User: What surface of this plasmid stabilization protein from Candidatus Uhrbacteria does the nanobody cover?

Target: MASRLAVAPLALRDTLAIARYIARDNPDAAVSFITALETTGHALAEMSEMGRRLAFQHPALHNVRHMRVSRAFSAYLIFYRPVHKGVEMIRVLHGARDFPSLFKTER

Starting nanobody: EVQLQASGGGLVQPGGSLRLSCAASGITFSNYVTSWYRQAPGKQREVVATIFTIGVALYQDSVEGRFTISRDMAKNTVYLQMNSLKPEDTAVYFCNARLSYDAREQYWGQGTQVTVSS

Here is the predicted structure of the unmutated complex.
């Protein structure tokens, strides 16, 4: 176990909310979504610099990156930061959301 | 060699409870998505509950609120707590583990019979 995928409480809440939304119409797709999310998250844990950097706005947010969920779920983004021997997922959001208002980022 | 050992089945009255266990050797559950499936006579095997590596659990509608899937990483074991059992829960229950980022790597335990009858 050389790499660690940590999931912040808010990212767990995001994930469950998305999975429940998908499950209303297609329970199998909800399972597939969480599977794709985990696949992407484990890949990030092994190569934490794969995602795009988020603009630095605050010391607590200076090292945040994002990456699309794999396969059929690329409309969703994992927001994460590198941690000791891995990554921490901090949010999981639909790509159409207003990211600046959620993270208070300035360009 | 990877082995999954399912246990804890038995005969129970309606409204009763059972706890199924799935102990693993050859893998550690931390990188595996684990599920409980069940198969009643003459029916197809169906997923009952899944717990993902990040800790999210999903349930079949018919068991949500009655069944709870959980993990004990120190014992390398996954559990299914089954409460308020009904006759329609009668089936052979199987545990399955699959690698979260390579679904082609998966393992099945042997079944454990659960019978809910008066």
């Amino acid at each position: 176990m050389a790499s660690r995928l940590a999931v912040a409480p808010l990212a767990l809440r995001d994930t469950l909310a998305i999975a429940r939304y998908i499950a209303r119409d297609n329970p199998d797709a909800a399972v597939s979504f969480i599977t794709a999310l985990e696949t992407t998250g484990h890949a990030l844990a092994e190569m934490s610099e794969m995602g795009r950097r988020l603009a630095f706005q605050h010391p607590a947010l200076h090292n945040v990156r994002h990456m699309r969920v794999s396969r059929a779920f690329s409309a969703y983004l994992i927001f994460y930061r590198p941690v000791h021997k891995g990554v921490e997922m901090i949010r999981v959001l639909h790509g159409a959301r207003d990211f600046p208002s959620l993270f208070k980022t300035e360009r | 060699e990877v082995q999954l050992q399912a246990s804890g089945g038995g005969l129970v009255q309606p409204g009763g409870s059972l706890r199924l266990s799935c102990a693993a050797s050859g893998i550690t559950f931390s990188n595996y998505v684990t599920s409980w499936y069940r198969q009643a006579p003459g029916k197809q095997r169906e997923v009952v509950a899944t717990i993902f590596t990040i800790g999210v659990a999903l349930y079949q509608d018919s068991v949500e609120g009655r069944f709870t899937i959980s993990r004990d990483m120190a014992k390398n074991t996954v559990y299914l707590q089954m409460n308020s059992l009904k006759p329609e829960d009668t089936a052979v229950y199987f545990c399955n583990a699959r690698l979260s980022y390579d679904a082609r790597e998966q393992y099945w335990g042997q079944g454990t019979q659960v019978t809910v009858s008066s």

Advisor: It covers a largely helical face and a neighbouring strand. Its CDR2 loop meets hydrophobic target residues, including Val7 and Ile34, and hydrogen-bonds to target Glu38. Numbering is sequential along each chain. All structures and binding changes here are computed, not measured.

User: Binder Tyr101, in CDR3, rests against target Thr39 and His42. How does Y101K affect the thermodynamic favourability of binding?

Advisor: It is predicted to be essentially unaffected, so the starting design remains the parent sequence. Lysine finds no lasting contact, suggesting that tyrosine contributes little in this pose.

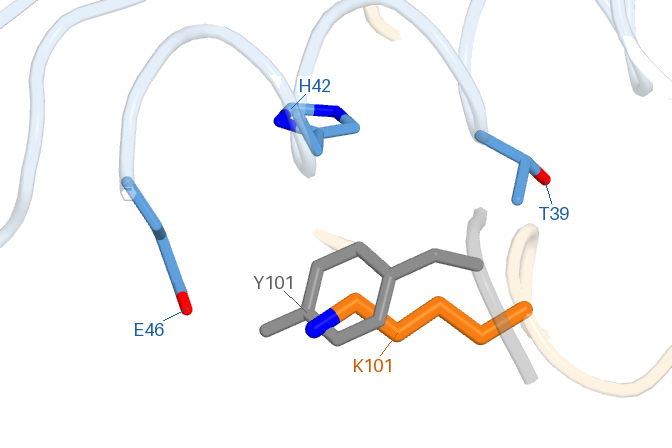
Y101K beside target Thr39, His42 and Glu46, with the old side chain gray, the new one orange and target residues blue. Throughout, dashed lines are the polar contacts of just the one model drawn; only those that persist from model to model count as bonds in the text.

User: Binder Ile54, in CDR2, touches target Val7 and Glu38, with a backbone hydrogen bond to the latter. Classify binding after I54L as increased, decreased or unchanged.

Advisor: Increased, in the prediction, and this mutant becomes the parent sequence. Leucine keeps those contacts and adds target Leu5 and Leu37, probably because branching farther from the backbone suits this hydrophobic patch. Binder Tyr101 meanwhile moves from target Thr39 and His42 to Val31.

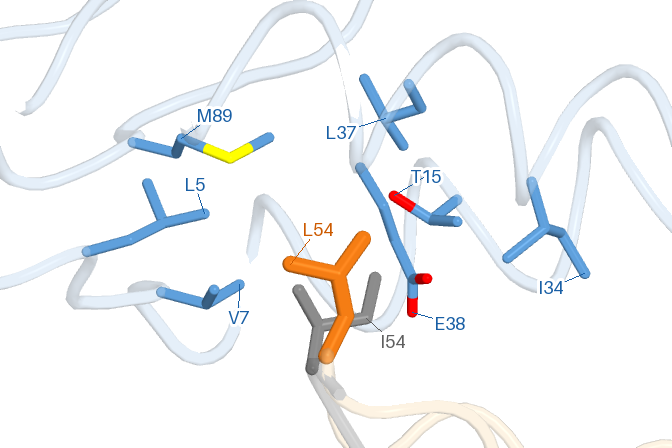
I54L among target Leu5, Val7, Leu37 and Glu38.

User: With binder Tyr101 now on target Val31, does Y101K undermine what the parent sequence does well?

Advisor: Yes, predicted binding falls. Lysine touches target His42 and forms a salt bridge with Glu46, but the pose shifts and CDR2 loses contacts with target Thr15, Ile34 and Leu37. The charge pair apparently cannot repay that loss.

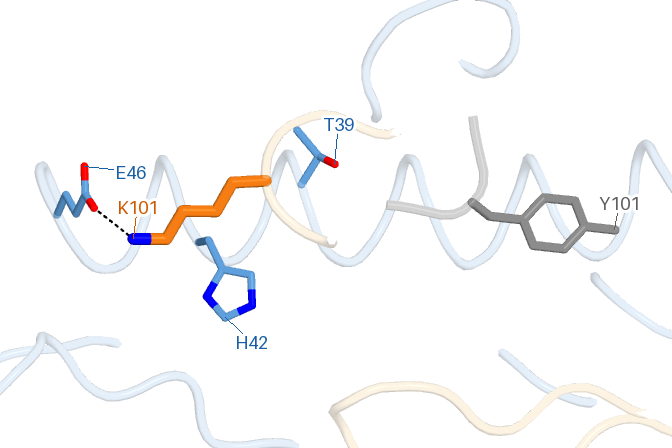
Y101K near target His42 and Glu46, with the old binder overlaid on the new pose.

User: Binder Thr53, in CDR2, hydrogen-bonds to target Glu38 through both backbone and side chain. Should T53M be avoided?

Advisor: Yes, predicted binding drops sharply, and no reliable pose emerges. Methionine lacks the hydroxyl, which probably helps anchor the loop to the carboxylate.

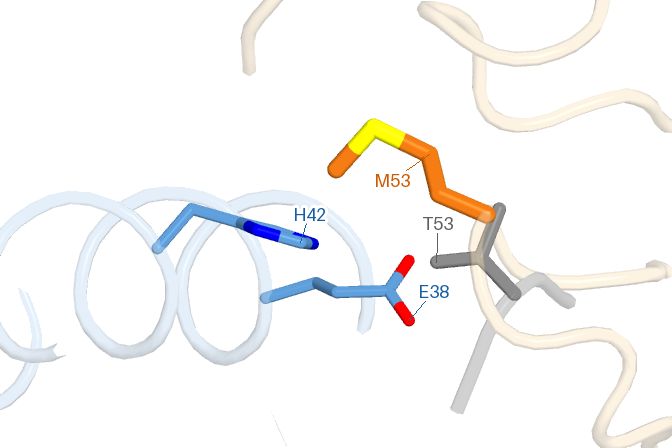
T53M beside target Glu38 and His42.

User: Binder Phe52, in CDR2, lies against target Val31, Ile34 and Glu38. How would you characterise the impact of F52W on the bound state?

Advisor: The modelled bound state is destabilised. Tryptophan trades target Val31 for Thr15 and Leu37, the pose shifts, and binder Leu54 loses target Leu5. The larger ring may crowd the interface.

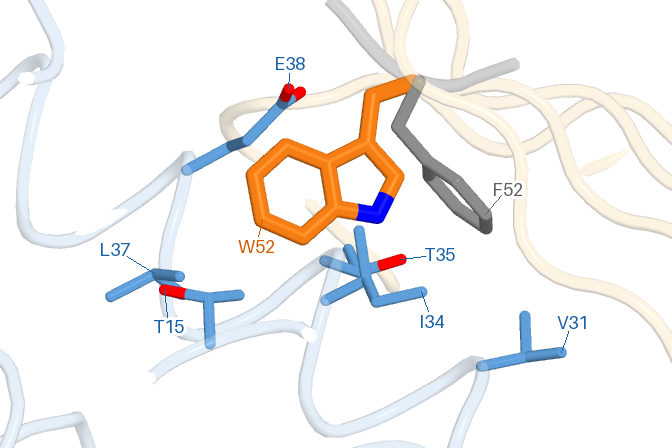
F52W among target Thr15, Val31, Ile34, Leu37 and Glu38.

User: Binder Val33, in CDR1, only grazes target Glu38. What does V33I do to the favourability of binding?

Advisor: It goes down in the prediction. Isoleucine reaches target Thr35 and Glu38, but the binder repositions and CDR2 loses target Thr15 and Leu37. The added bulk seems to displace more useful packing.

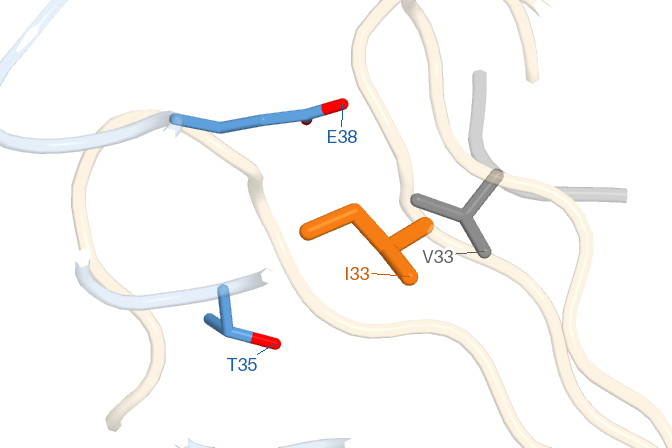
V33I beside target Thr35 and Glu38.

User: Y101L replaces the binder tyrosine resting on target Val31. Is binding increased, decreased or unchanged?

Advisor: A decrease is predicted. Leucine touches target Thr39 instead, so hydrophobicity alone seems a poor replacement for tyrosine's long ring.

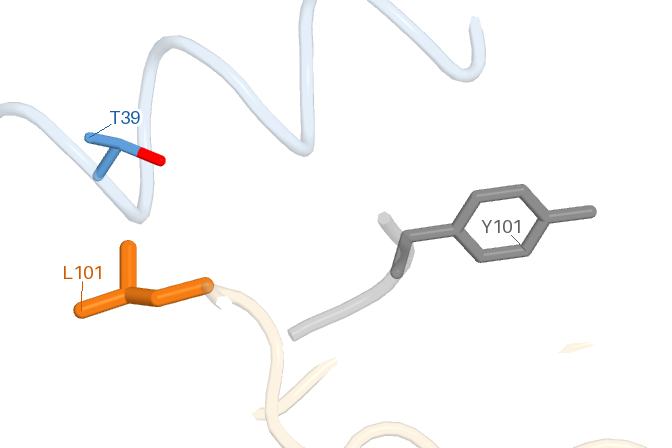
Y101L near target Thr39, with the old binder overlaid on the new pose.

User: Binder Leu58, in CDR2, sits against target Ile34. Does L58V undermine the parent sequence?

Advisor: Yes, severely, according to the prediction, which yields no dependable pose. Valine is shorter and branches next to the backbone, so it may fit the helix surface poorly.

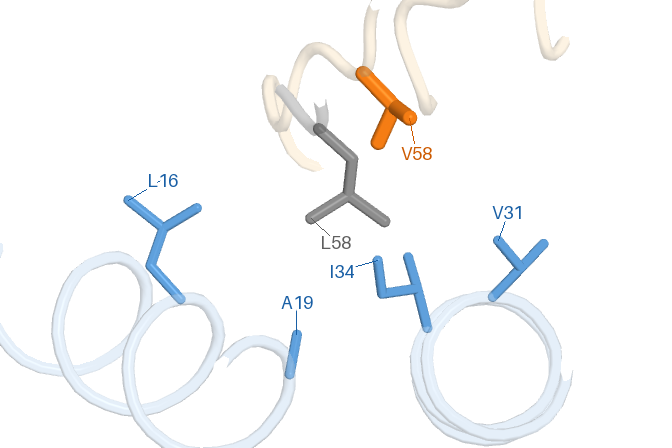
L58V near target Leu16, Ala19, Val31 and Ile34.

User: Binder Leu54 contacts target Leu5, Val7, Leu37 and Glu38. Should L54T be avoided?

Advisor: Yes, expected binding falls steeply, leaving the pose uncertain. Threonine is probably too short and polar for this hydrophobic patch.

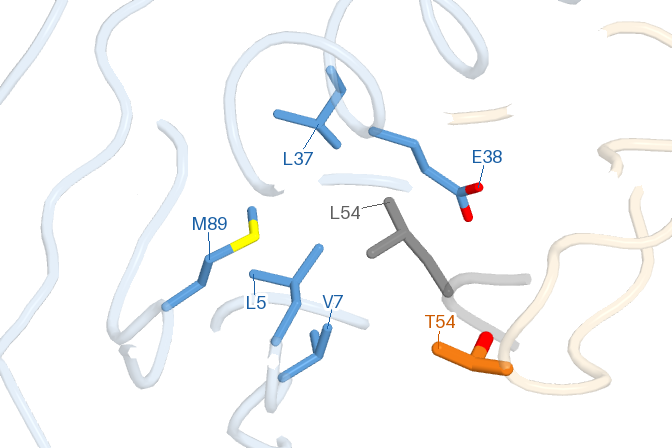
L54T among target Leu5, Val7, Leu37 and Glu38.

User: How does L58I, at the binder leucine touching target Ile34, affect the bound state?

Advisor: It is predicted to be greatly destabilised, with no convincing pose. Isoleucine matches leucine's size but shares valine's early branch, which points to shape as the problem in both mutants.

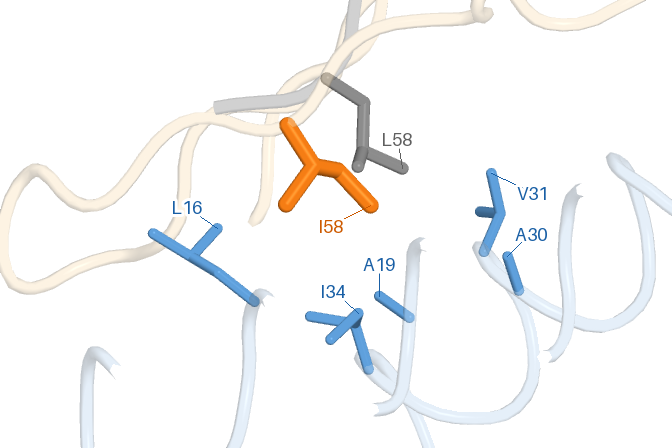
L58I near target Leu16, Ala19, Val31 and Ile34.

User: L54R replaces the binder leucine lying on target Leu5, Val7, Leu37 and Glu38. How does the favourability of binding change?

Advisor: It goes far down in the prediction, and the pose is unresolved. Despite the nearby target Glu38, burying a charge among hydrophobic side chains is probably too costly.

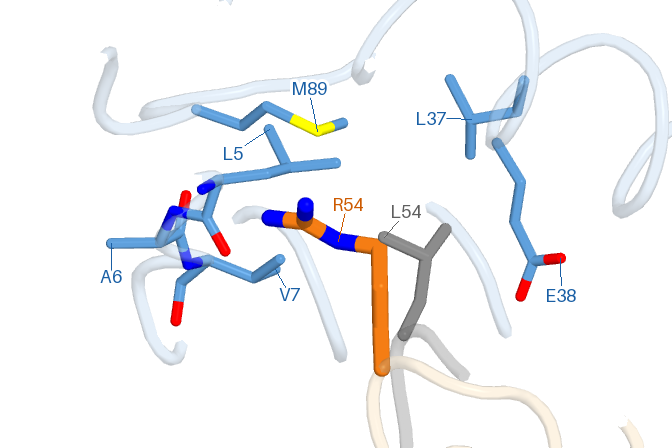
L54R overlaid on the earlier design's pose, near target Leu5, Val7, Leu37 and Glu38.

User: Binder Thr53 makes two hydrogen bonds to target Glu38. How would you classify binding after T53V?

Advisor: Decreased, by prediction. The backbone bond survives, but the side-chain bond goes, and binder Leu54 slips off target Leu5. Since valine has nearly threonine's shape, the hydroxyl is probably what matters.

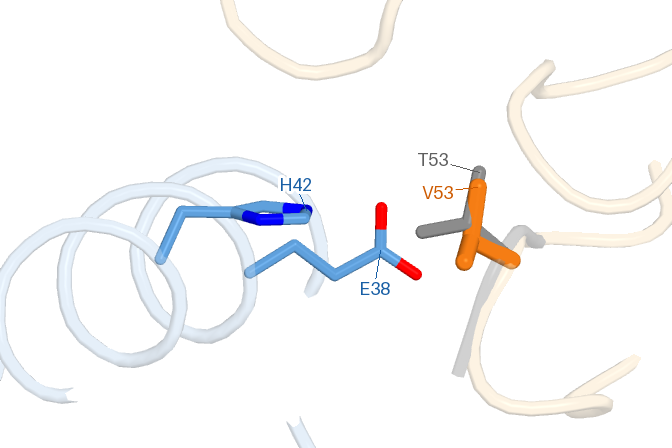
T53V beside target Glu38 and His42.

User: Does Y101H, replacing the binder ring on target Val31, undermine the parent sequence?

Advisor: Yes, computed binding weakens. Histidine merely brushes target Thr39. Like lysine and leucine, it misses target Val31, which may explain why each trails tyrosine in this parent sequence.

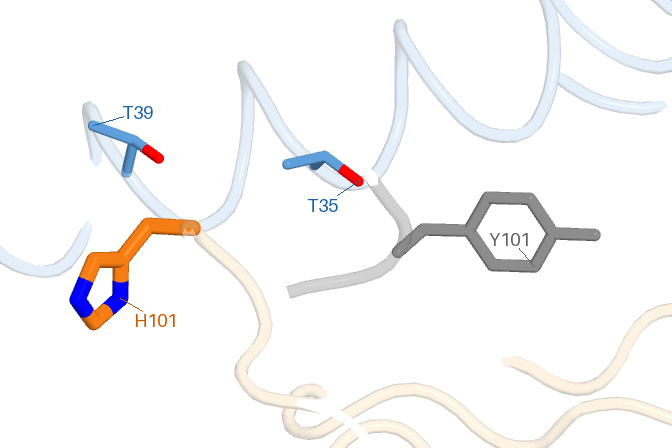
Y101H near target Thr35 and Thr39, with the old binder overlaid on the new pose.

User: Should L54H be avoided, at the binder leucine contacting target Leu5, Val7, Leu37 and Glu38?

Advisor: Yes, predicted binding drops heavily, and no trustworthy pose appears. As with threonine and arginine, a polar side chain seems ill suited to this patch.

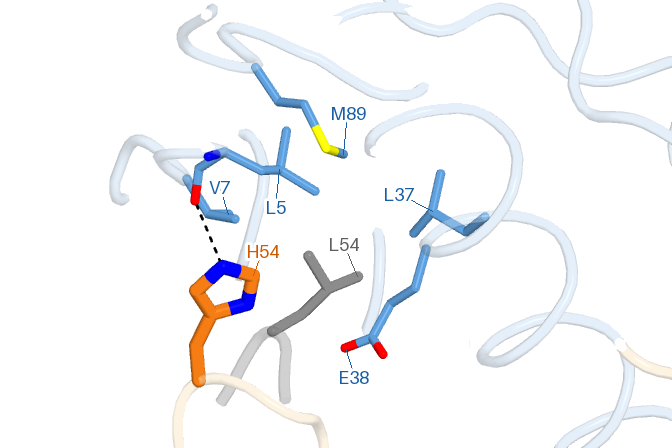
L54H among target Leu5, Val7, Leu37 and Glu38.

User: Binder Val56, in CDR2, touches target Thr15. What is the impact of V56A on the bound state?

Advisor: The modelled bound state is stabilised, making this mutant the parent sequence. Alanine meets target Leu16 as the pose shifts. Binder Val33 gains target Ile34 and Thr35, and framework Val47 gains target Pro27, although binder Leu54 gives up target Leu5 and Leu37. The smaller side chain may let the nanobody settle better against the helices.

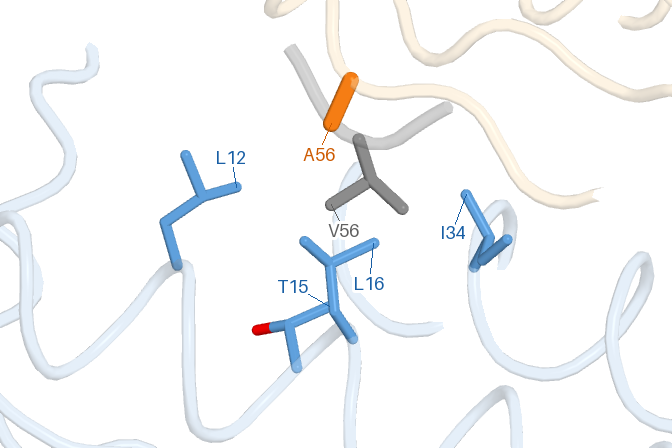
V56A near target Leu12, Thr15, Leu16 and Ile34.

User: Binder Thr53 now presses against target Glu38 while keeping both hydrogen bonds. How does T53I affect the favourability of binding?

Advisor: It is predicted to fall a long way. Isoleucine keeps the packing and backbone bond but loses the side-chain bond, again implicating the hydroxyl. Binder Ser100 also loses a hydrogen bond to target Glu38, and binder Val33 and Arg98 leave target Thr35.

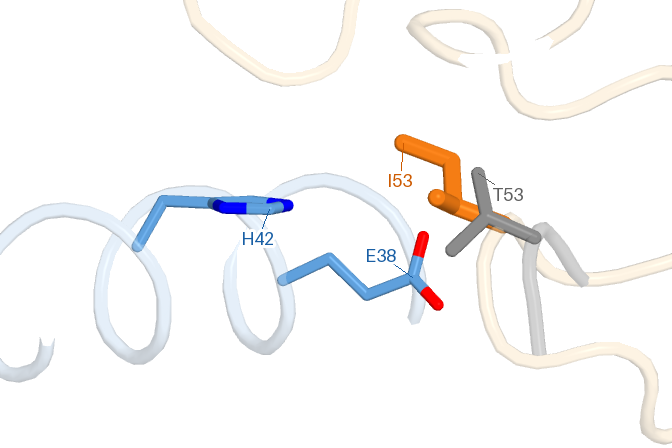
T53I beside target Glu38 and His42.

User: Binder Phe52 now contacts target Thr15, Leu16 and Ile34. Is binding increased, decreased or unchanged by F52S?

Advisor: An increase is predicted, and this mutant becomes the parent sequence. Serine gives up the ring's packing and hydrogen-bonds to target Glu38, which binder Ser100 now touches without its hydrogen bond. Binder Leu54 regains target Leu5. Both the new bond and reduced crowding may help, consistent with the tryptophan result.

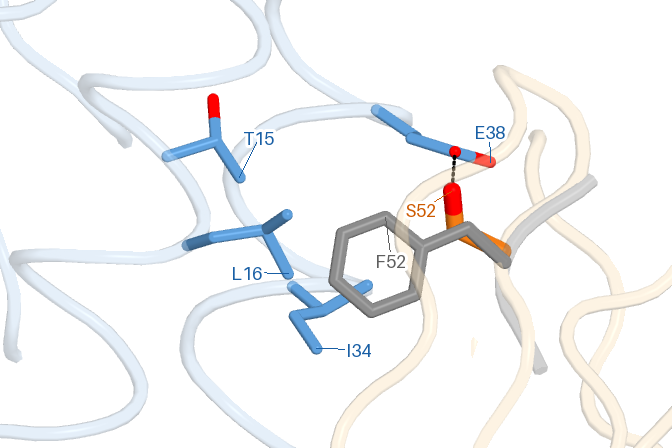
F52S near target Thr15, Leu16, Ile34 and Glu38.

User: Binder Gly55, in CDR2, scarcely reaches target Leu12. Does G55D undermine the parent sequence?

Advisor: No, it keeps pace in the prediction, and the parent sequence stays as it is. Aspartate also only skims target Leu12, so its charge probably remains in solvent.

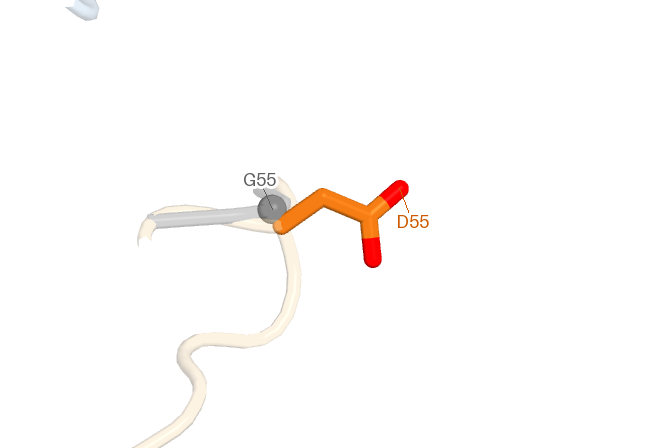
G55D, with no target residue close enough to be drawn.

User: Which design is best overall?

Advisor: The one carrying I54L, V56A and F52S, predicted to bind far better than the starting nanobody, with a confidently modelled interface.

Its sequence: EVQLQASGGGLVQPGGSLRLSCAASGITFSNYVTSWYRQAPGKQREVVATISTLGAALYQDSVEGRFTISRDMAKNTVYLQMNSLKPEDTAVYFCNARLSYDAREQYWGQGTQVTVSS

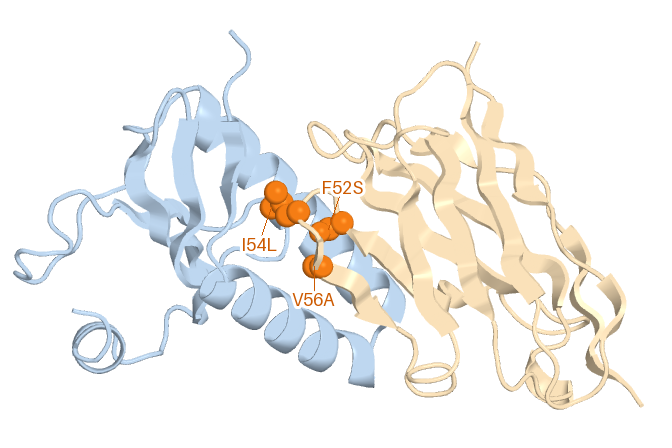
The whole final complex, with the target pale blue, the binder pale orange and side chains that differ from the start as orange spheres.

User: What does this target want from a binder?

Advisor: The predictions favour a CDR2 that surrounds target Glu38 with hydrogen bonds, from binder Ser52, Thr53 and the backbone of Leu54. They favour leucine at binder position 54, against target Leu5 and Val7, and at 58, against target Ala19, Arg20 and Ile34. Small alanine suits binder position 56, beside target Leu16.

Around this core, binder Val33 and Val47 pack against the helical face, binder Glu64 forms a salt bridge with target Arg20, and CDR3 meets target Thr35, Thr39 and His42. No tested replacement improves on binder Tyr101.

The predictions disfavour losing the hydroxyl at binder position 53, polar or charged side chains at 54, branching next to the backbone at 58, and extra bulk at 33 or 52.